Interviewer: The target is an HTH cro/C1-type domain-containing protein, with this sequence: MSKLYERVREARSFTKLTQEALAGELGVTRSAVAQWEMAEGTAPSVENLIGLAKRSGMAFEYLATGRGERTFGPPVSAIAEEPAQYRRLDDQQRVLLSRFDTLAPRQRSGLLDLLLAETKTRRRR

The starting minibinder is: MSEKYKRLLAFLDELFEQAYKDAPEYDKPLVESVRRFIKGKIENGDVDISFEELAKRVFNAAALFMKEESVKEFRKRLEEVIQ

Structure prediction before any mutation:
């Protein structure tokens, strides 16, 4: 079972942020983040673990306890096999992923906002 | 478990029910994960801070997911829990 400081380091690697950049996003000092990543260092608070989980995509329970899957979504083992599984997407899914990759950053954000929102029904007037 | 900790656990349940309702759909699994983690720490006696500090940390964790109106309401109730 991994140690908390190792899981914190792993979570930051998912963000691709430096310790200083992550600290800025979480509202803490860089030295606090460095301490979290040391075996004998200070542990992050629950609030910091929540922020790190959200920023990294790592599942909070895994980050906090080492139990469960690494991500919010499907099991990590399924992720390790994803390249082969992506080849089994249906035609609509494949087109969607291809178009998503060609979108500008703002267009990607707008599409994700739409997909994450509840279905909206516009009443005709 | 002492009466004050039972009161805190009841408050935690109400607090995280509201956080769940207030949170966007994509955050709801995270809300549930945080609730389980904190509740487990309290129920197992795995706390090494004062009751007042614990109650504040429980509130602060849930408040990350709550609307401002909910935070204001539950802050008043936090004061009653701490006494």
């Amino acid at each position: 079972m991994s140690k908390l400081y190792e899981r914190v380091r792993e979570a930051r690697s998912f963000t691709k942020l430096t310790q200083e950049a992550l600290a800025g996003e979480l509202g803490v000092t860089r030295s606090a983040v460095a301490q979290w990543e040391m075996a004998e260092g200070t542990a992050p608070s629950v609030e910091n673990l929540i922020g790190l989980a959200k920023r990294s995509g790592m599942a909070f329970e895994y980050l906090a306890t080492g139990r469960g899957e690494r991500t919010f979504g499907p099991p990590v083992s399924a992720i390790a096999e994803e390249p082969a599984q992506y080849r089994r997407l249906d035609d609509q899914q494949r087109v969607l992923l291809s178009r998503f990759d060609t979108l500008a950053p703002r267009q990607r954000s707008g599409l994700l906002d739409l997909l994450l929102a509840e279905t909206k029904t516009r009443r005709r007037r | 478990m002492s009466e004050k900790y039972k009161r805190l656990l009841a408050f935690l349940d109400e607090l995280f029910e509201q956080a769940y309702k207030d949170a966007p759909e994509y955050d709801k699994p995270l809300v549930e994960s945080v609730r389980r983690f904190i509740k487990g720490k309290i129920e197992n006696g795995d706390v090494d801070i004062s009751f007042e500090e614990l109650a504040k940390r429980v509130f602060n964790a849930a408040a990350l997911f709550m609307k401002e109106e909910s935070v204001k309401e539950f802050r008043k109730r936090l004061e009653e829990v701490i006494q």

Designer: Every structure and binding outcome here is computed, and none is measured.

Interviewer: The first design changes the binder's leucine 30 to phenylalanine and alanine 61 to isoleucine. In brief, what is the consequence for binding?

Designer: A steep predicted decline. In the starting binder, Leu30 on helix 2 rests against the target's Lys54 and Phe60, while Ala61 on helix 3 grazes the target's Val46, Glu47 and Ile50. Both edits add bulk, so crowding is plausible, but the variant has no reliable pose to show it. Neither is kept.

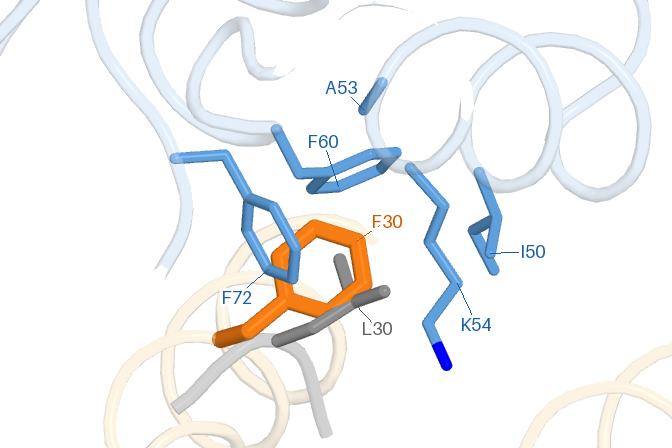
Leucine 30 to phenylalanine, with the old side chain in gray, the new in orange, and target residues including Ile50, Lys54 and Phe60 in blue. In every panel, a dashed line is a polar contact in that particular model; the discussion ignores those that don't recur across predictions.

Interviewer: How would valine 34 to isoleucine, with asparagine 60 to aspartate, change engagement with the target?

Designer: They greatly weaken predicted engagement, so the starting design stays. The binder's Val34, on helix 2, nestles against target Ile50 and Phe60, and its Asn60, on helix 3, lies against target Glu47. The new contacts are uncertain, but isoleucine may be too large, and aspartate would bring a negative charge close to another.

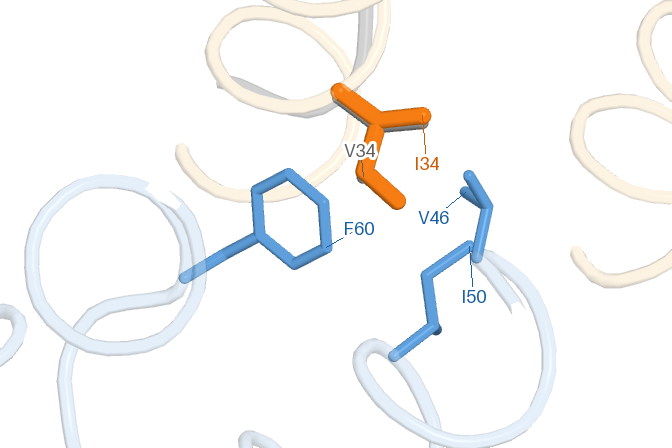
Valine 34 to isoleucine, beside target Val46, Ile50 and Phe60.

Interviewer: Do isoleucine 38 to leucine and arginine 57 to histidine bring a gain in affinity?

Designer: Yes, predicted affinity improves greatly. On binder helix 2, Leu38 meets target Val46 just as isoleucine does. On helix 3, Arg57 has no stable partner, whereas His57 lies against target Glu47 and hydrogen-bonds to it. The binder's Asn60 gains a hydrogen bond to that glutamate too. Well-placed donors around the carboxylate may explain the gain, though the leucine could contribute. Both edits carry forward in the best design so far.

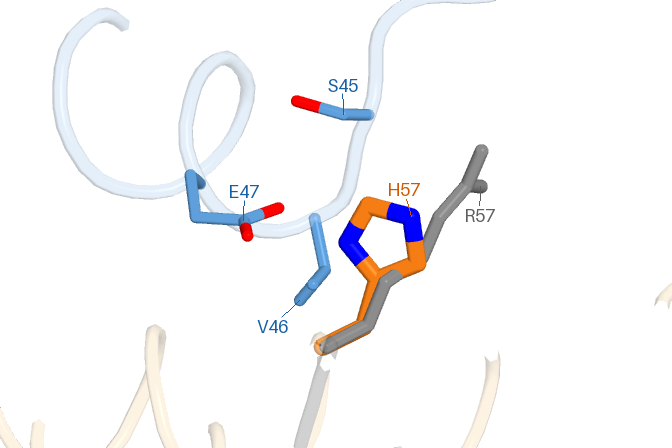
Arginine 57 to histidine, beside target Ser45, Val46 and Glu47.

Interviewer: With leucine 30 to phenylalanine and phenylalanine 37 to isoleucine, is the binder stronger or weaker than the best design so far?

Designer: Much weaker, as modelled, and both edits are dropped. The binder's Phe37, on helix 2, spreads its ring across target Val46, Phe60, Ala64 and Thr65. A smaller, branched isoleucine probably cannot cover that patch, but the variant has no dependable placement, and the added bulk at binder position 30 may also matter.

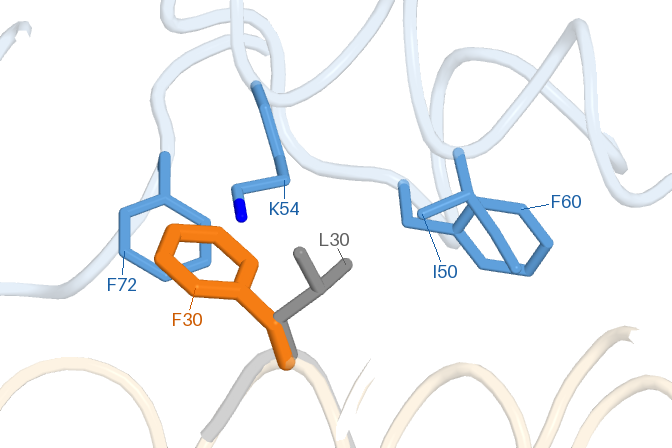
Leucine 30 to phenylalanine, among target Ile50, Lys54, Phe60 and Phe72.

Interviewer: Sum up the effect of leucine 30 to phenylalanine with leucine 64 to aspartate.

Designer: A large predicted loss, so neither stays. The binder's Leu64, on helix 3, makes a hydrophobic contact with target Ile50. Aspartate would put a charge against that oily side chain, which is usually costly. That is only an inference, since the bound arrangement is unclear and the phenylalanine comes with it.

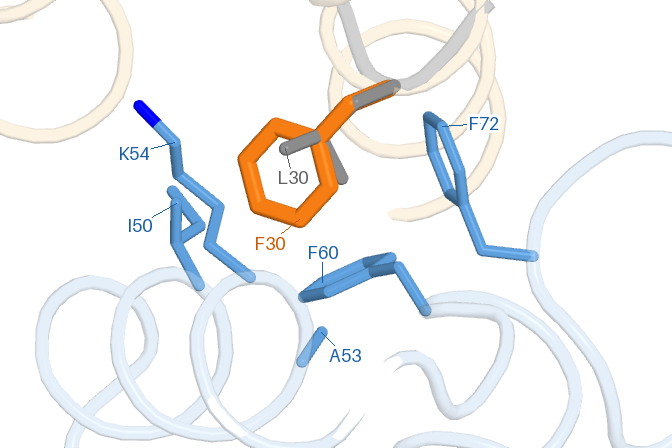
Leucine 30 to phenylalanine, near target Ile50, Ala53, Lys54 and Phe60.

Interviewer: What do arginine 36 to tyrosine and alanine 61 to isoleucine do to engagement?

Designer: They weaken it sharply in the prediction and are set aside. Arg36, on binder helix 2, forms a salt bridge with target Glu61, while the neutral tyrosine finds no lasting contact. The binder's Ala61 now sits against target Val46, and isoleucine there reaches Glu47 as well. Yet binder Phe37 and Leu38 lose Val46, and His57 loses its hydrogen bond to Glu47. The larger side chain may be propping the surfaces apart.

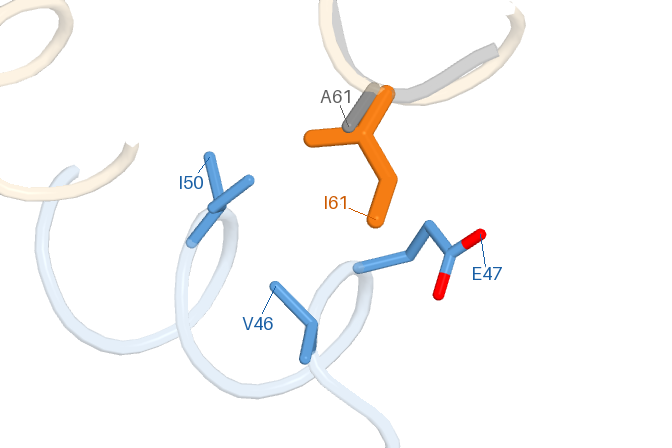
Alanine 61 to isoleucine, beside target Val46, Glu47 and Ile50.

Interviewer: Does affinity rise with leucine 30 to phenylalanine and phenylalanine 37 to leucine?

Designer: No, computed affinity falls a long way, and the pair is discarded. Both original binder residues touch target Phe60, and the edits effectively move the ring along helix 2. No trustworthy pose emerges. Since the composition is unchanged, the result suggests that this surface needs particular shapes in particular places.

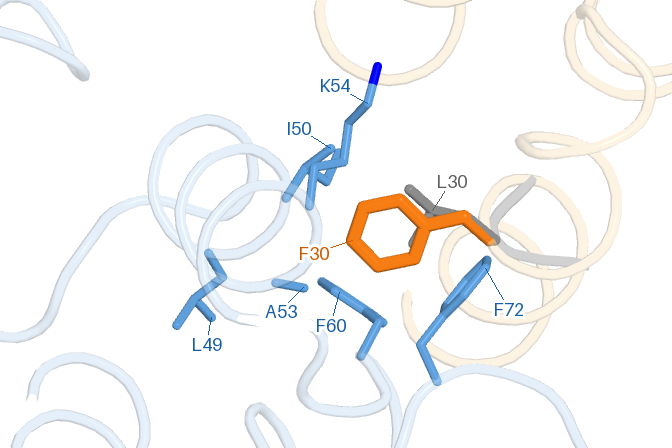
Leucine 30 to phenylalanine, with target residues including Leu49, Ile50, Lys54 and Phe60.

Interviewer: Is a design with aspartate 27 to asparagine and alanine 61 to glutamine stronger or weaker?

Designer: Far weaker, by prediction, so it is not kept. Asp27, on binder helix 2, forms a salt bridge with target Lys54, and asparagine lacks the charge for that. Glutamine puts a long polar side chain where alanine's methyl group meets target Val46. Either could hurt, and the modelled complex is too uncertain to tell which.

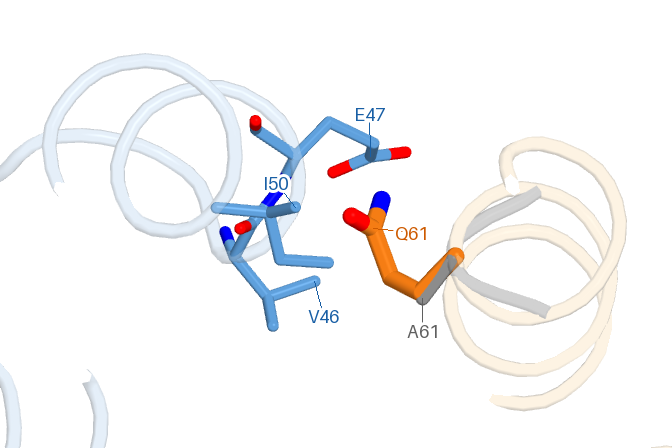
Alanine 61 to glutamine, beside target Val46, Glu47 and Ile50.

Interviewer: What follows from valine 34 to isoleucine and histidine 57 to isoleucine?

Designer: A severe drop in predicted binding, and neither edit survives. Isoleucine's side chain cannot replace the hydrogen bond from binder His57 to target Glu47. Both designs containing Ile34 also lack a credible pose, which hints at limited room against target Ile50 and Phe60, although neither tests that edit alone.

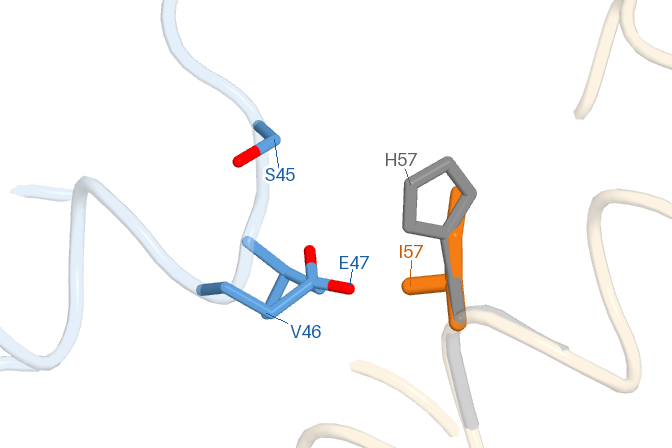
Histidine 57 to isoleucine, beside target Ser45, Val46 and Glu47.

Interviewer: How does engagement respond to aspartate 27 to asparagine and phenylalanine 65 to tyrosine?

Designer: It is expected to weaken greatly, so the best design so far stands. Phe65, on binder helix 3, leans on target Ile50, and tyrosine adds a hydroxyl that may be hard to satisfy there. The charge pairing with target Lys54 is also removed again. Without a settled pose, both explanations remain tentative.

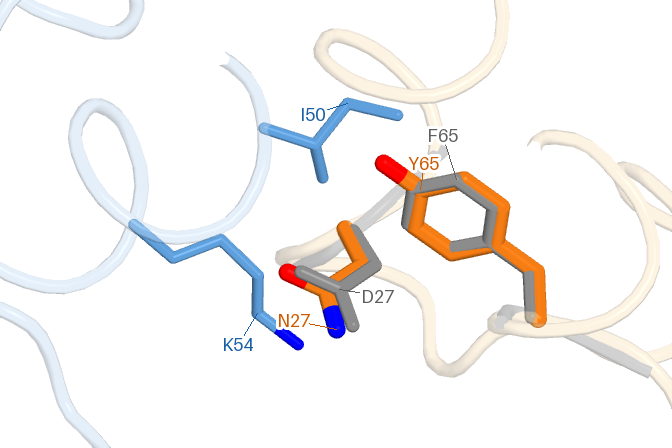
Phenylalanine 65 to tyrosine and aspartate 27 to asparagine, with target Ile50 and Lys54.

Interviewer: Is there an affinity gain from leucine 30 to phenylalanine with leucine 38 to isoleucine?

Designer: No, predicted affinity is much lower, and both are rejected. Isoleucine restores the starting residue opposite target Val46. The starting binder docks with it, whereas no design carrying Phe30, this one included, docks convincingly. That casts suspicion on a ring beside target Lys54 and Phe60, without isolating its effect.

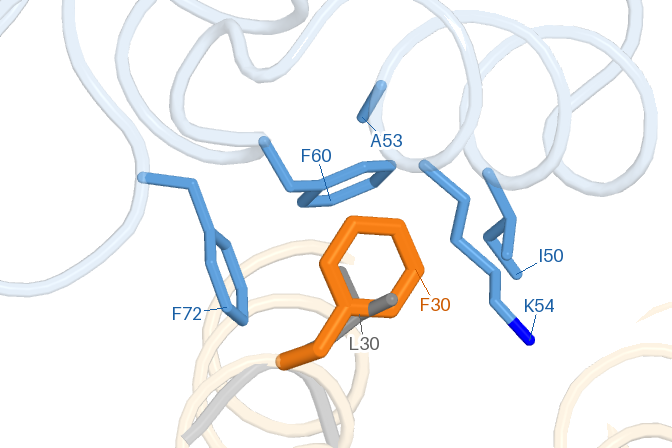
Leucine 30 to phenylalanine, alongside target Ile50, Ala53, Lys54, Phe60 and Phe72.

Interviewer: Do histidine 57 to lysine and lysine 72 to glutamate make a stronger or weaker binder?

Designer: A much weaker one in the prediction, so the design is dropped. Despite its positive charge, binder Lys57 does not hold on to target Glu47 as histidine does. Binder Leu64 picks up contact with that glutamate, but Asn60 loses its hydrogen bond, and Phe37 and Leu38 come off target Val46. Position 72, on binder helix 4, makes no persistent contact either way. Geometry near Glu47 seems to matter more than charge.

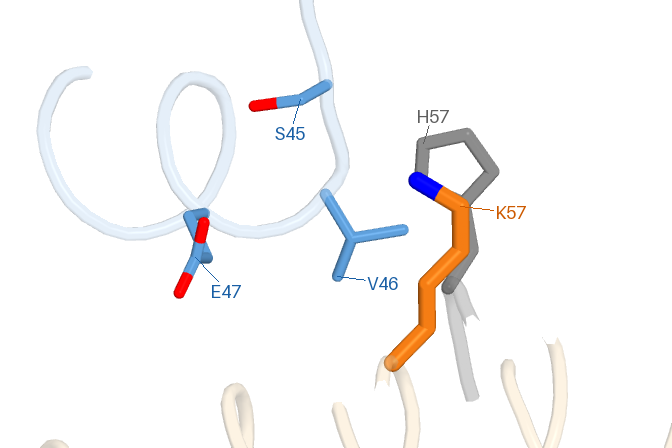
Histidine 57 to lysine, beside target Ser45, Val46 and Glu47.

Interviewer: Give a short verdict on histidine 57 to leucine with leucine 64 to threonine.

Designer: A large decline in modelled binding, and neither is retained. Binder Leu57 settles against target Val46, giving up histidine's hydrogen bond to Glu47. The shorter Thr64 only brushes target Glu47 and Ile50, where leucine sits firmly on Ile50, and binder Phe37 loses Val46. The new hydrophobic contact apparently cannot repay those losses.

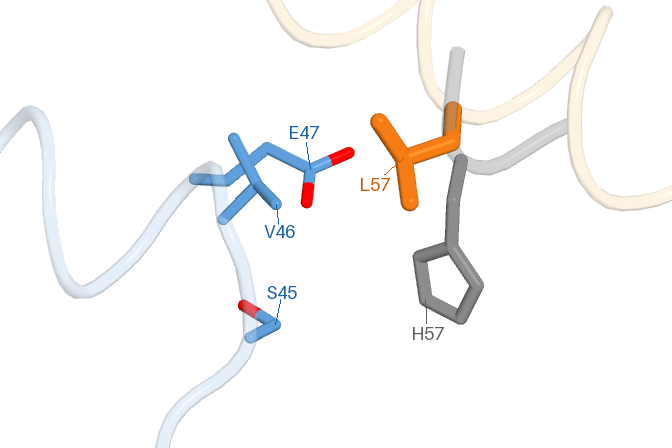
Histidine 57 to leucine, beside target Ser45, Val46 and Glu47.

Interviewer: How would lysine 56 to methionine and lysine 72 to glutamate alter engagement?

Designer: They strengthen predicted engagement, and both join the best design so far. On binder helix 3, Lys56 has no regular target contact, and methionine merely skims target Glu47. Binder position 72 still has no partner, so the contacts do not explain the gain. Removing positive charge or stabilizing a helix might play a part. Glu72 is tolerated here, which points toward Lys57 as the trouble in their earlier pairing.

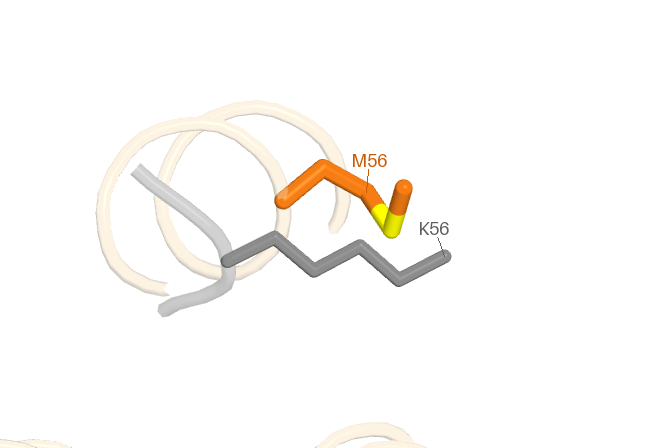
Lysine 56 to methionine, with no target residue near enough to be drawn.

Interviewer: Do phenylalanine 37 to tyrosine and leucine 38 to valine increase affinity?

Designer: No, they reduce predicted affinity and are left out. Binder Tyr37 keeps the ring's contacts with target Val46, Phe60, Ala64 and Thr65 and adds Leu49, but the shorter Val38 scarcely reaches target Val46. Looser packing there, or the cost of burying a hydroxyl, may outweigh the added contact.

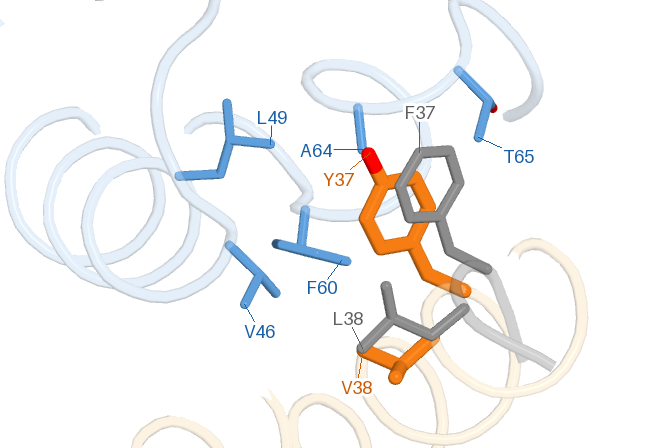
Phenylalanine 37 to tyrosine and leucine 38 to valine, with target Val46, Leu49, Phe60, Ala64 and Thr65.

Interviewer: With valine 34 to alanine and alanine 61 to glycine, is binding stronger or weaker than in the best design so far?

Designer: Far weaker, as computed, so neither goes forward. Binder Ala34 keeps target Ile50 but loses Phe60, and Gly61 gives up target Val46, only grazing Glu47 and Ile50. Binder Leu30 gains target Ala53, while His57 shifts its packing from target Glu47 to Ser45. Trimming these side chains probably leaves gaps, and glycine may also loosen helix 3.

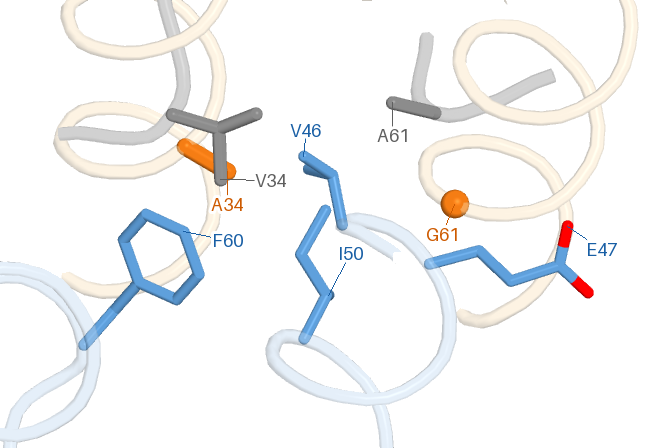
Valine 34 to alanine and alanine 61 to glycine, with target Val46, Glu47, Ile50 and Phe60.

Interviewer: Briefly, what comes of tyrosine 26 to aspartate and arginine 36 to threonine?

Designer: A heavy predicted loss, and both are dropped. Position 26, on binder helix 2, has no sustained target contact before or after. Threonine cannot make arginine's salt bridge to target Glu61, and binder Ala61 also slips off target Val46. Both designs that replace Arg36 fare badly, which suggests the bridge matters, though each includes another edit.

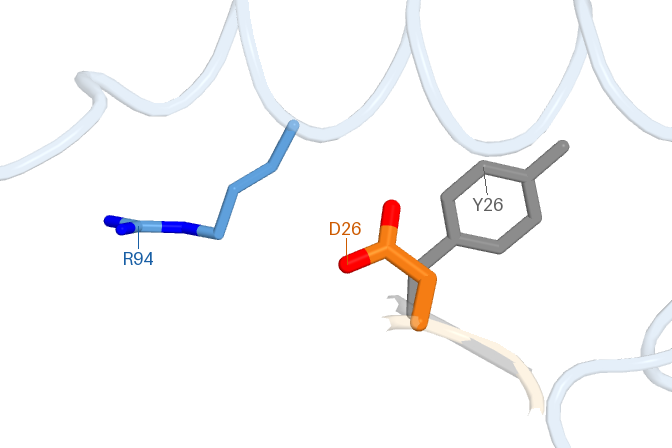
Tyrosine 26 to aspartate, with target Arg94.

Interviewer: Are leucine 38 to threonine and histidine 57 to arginine a gain for affinity?

Designer: No, expected affinity falls steeply, so neither is adopted. Threonine offers target Val46 a smaller, more polar partner than leucine. Arginine restores the starting residue, which lacks histidine's hydrogen bond to target Glu47. Either may contribute, but the binder cannot be placed with confidence.

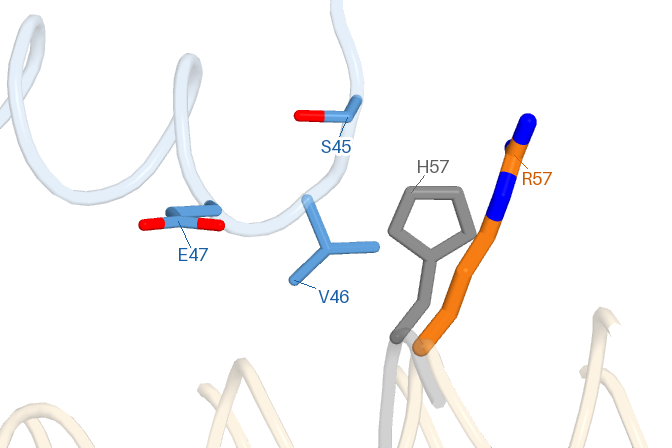
Histidine 57 to arginine, beside target Ser45, Val46 and Glu47.

Interviewer: Which design is best overall?

Designer: The one combining isoleucine 38 to leucine, lysine 56 to methionine, arginine 57 to histidine and lysine 72 to glutamate. It is predicted to bind far better than the start, with a confidently modelled interface.

Its sequence is: MSEKYKRLLAFLDELFEQAYKDAPEYDKPLVESVRRFLKGKIENGDVDISFEELAMHVFNAAALFMKEESVEEFRKRLEEVIQ

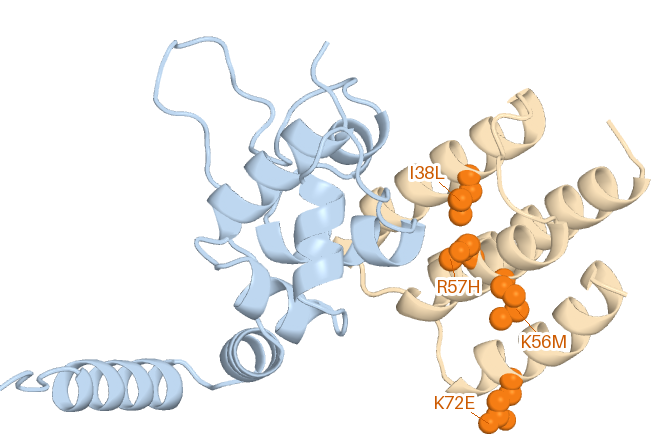
The whole final complex, with the target pale blue, the binder pale orange, and side chains that differ from the start as orange spheres.

Interviewer: What does this target want from a binder?

Designer: The predictions favor a closely fitted hydrophobic face over the target's Val46, Ile50 and Phe60. Binder helix 2 supplies aliphatic Leu30, Val34 and Leu38 and the broad ring of Phe37, with small Ser33 alongside. Helix 3 adds compact Ala61 against target Val46, and Leu64 and Phe65 against target Ile50.

Around that face, they favor polar partners for the target's charges: an acid at binder position 27 for Lys54, arginine at 36 for Glu61, and hydrogen bonds from binder His57 and Asn60 to Glu47.

Because the edits come in pairs, advice on single positions is inferred. Still, the predictions argue against a ring at binder position 30, resizing 34 or 61, shrinking 37, putting short or polar side chains at 38 or 64, removing either salt bridge, and trading His57 for an aliphatic or long basic residue.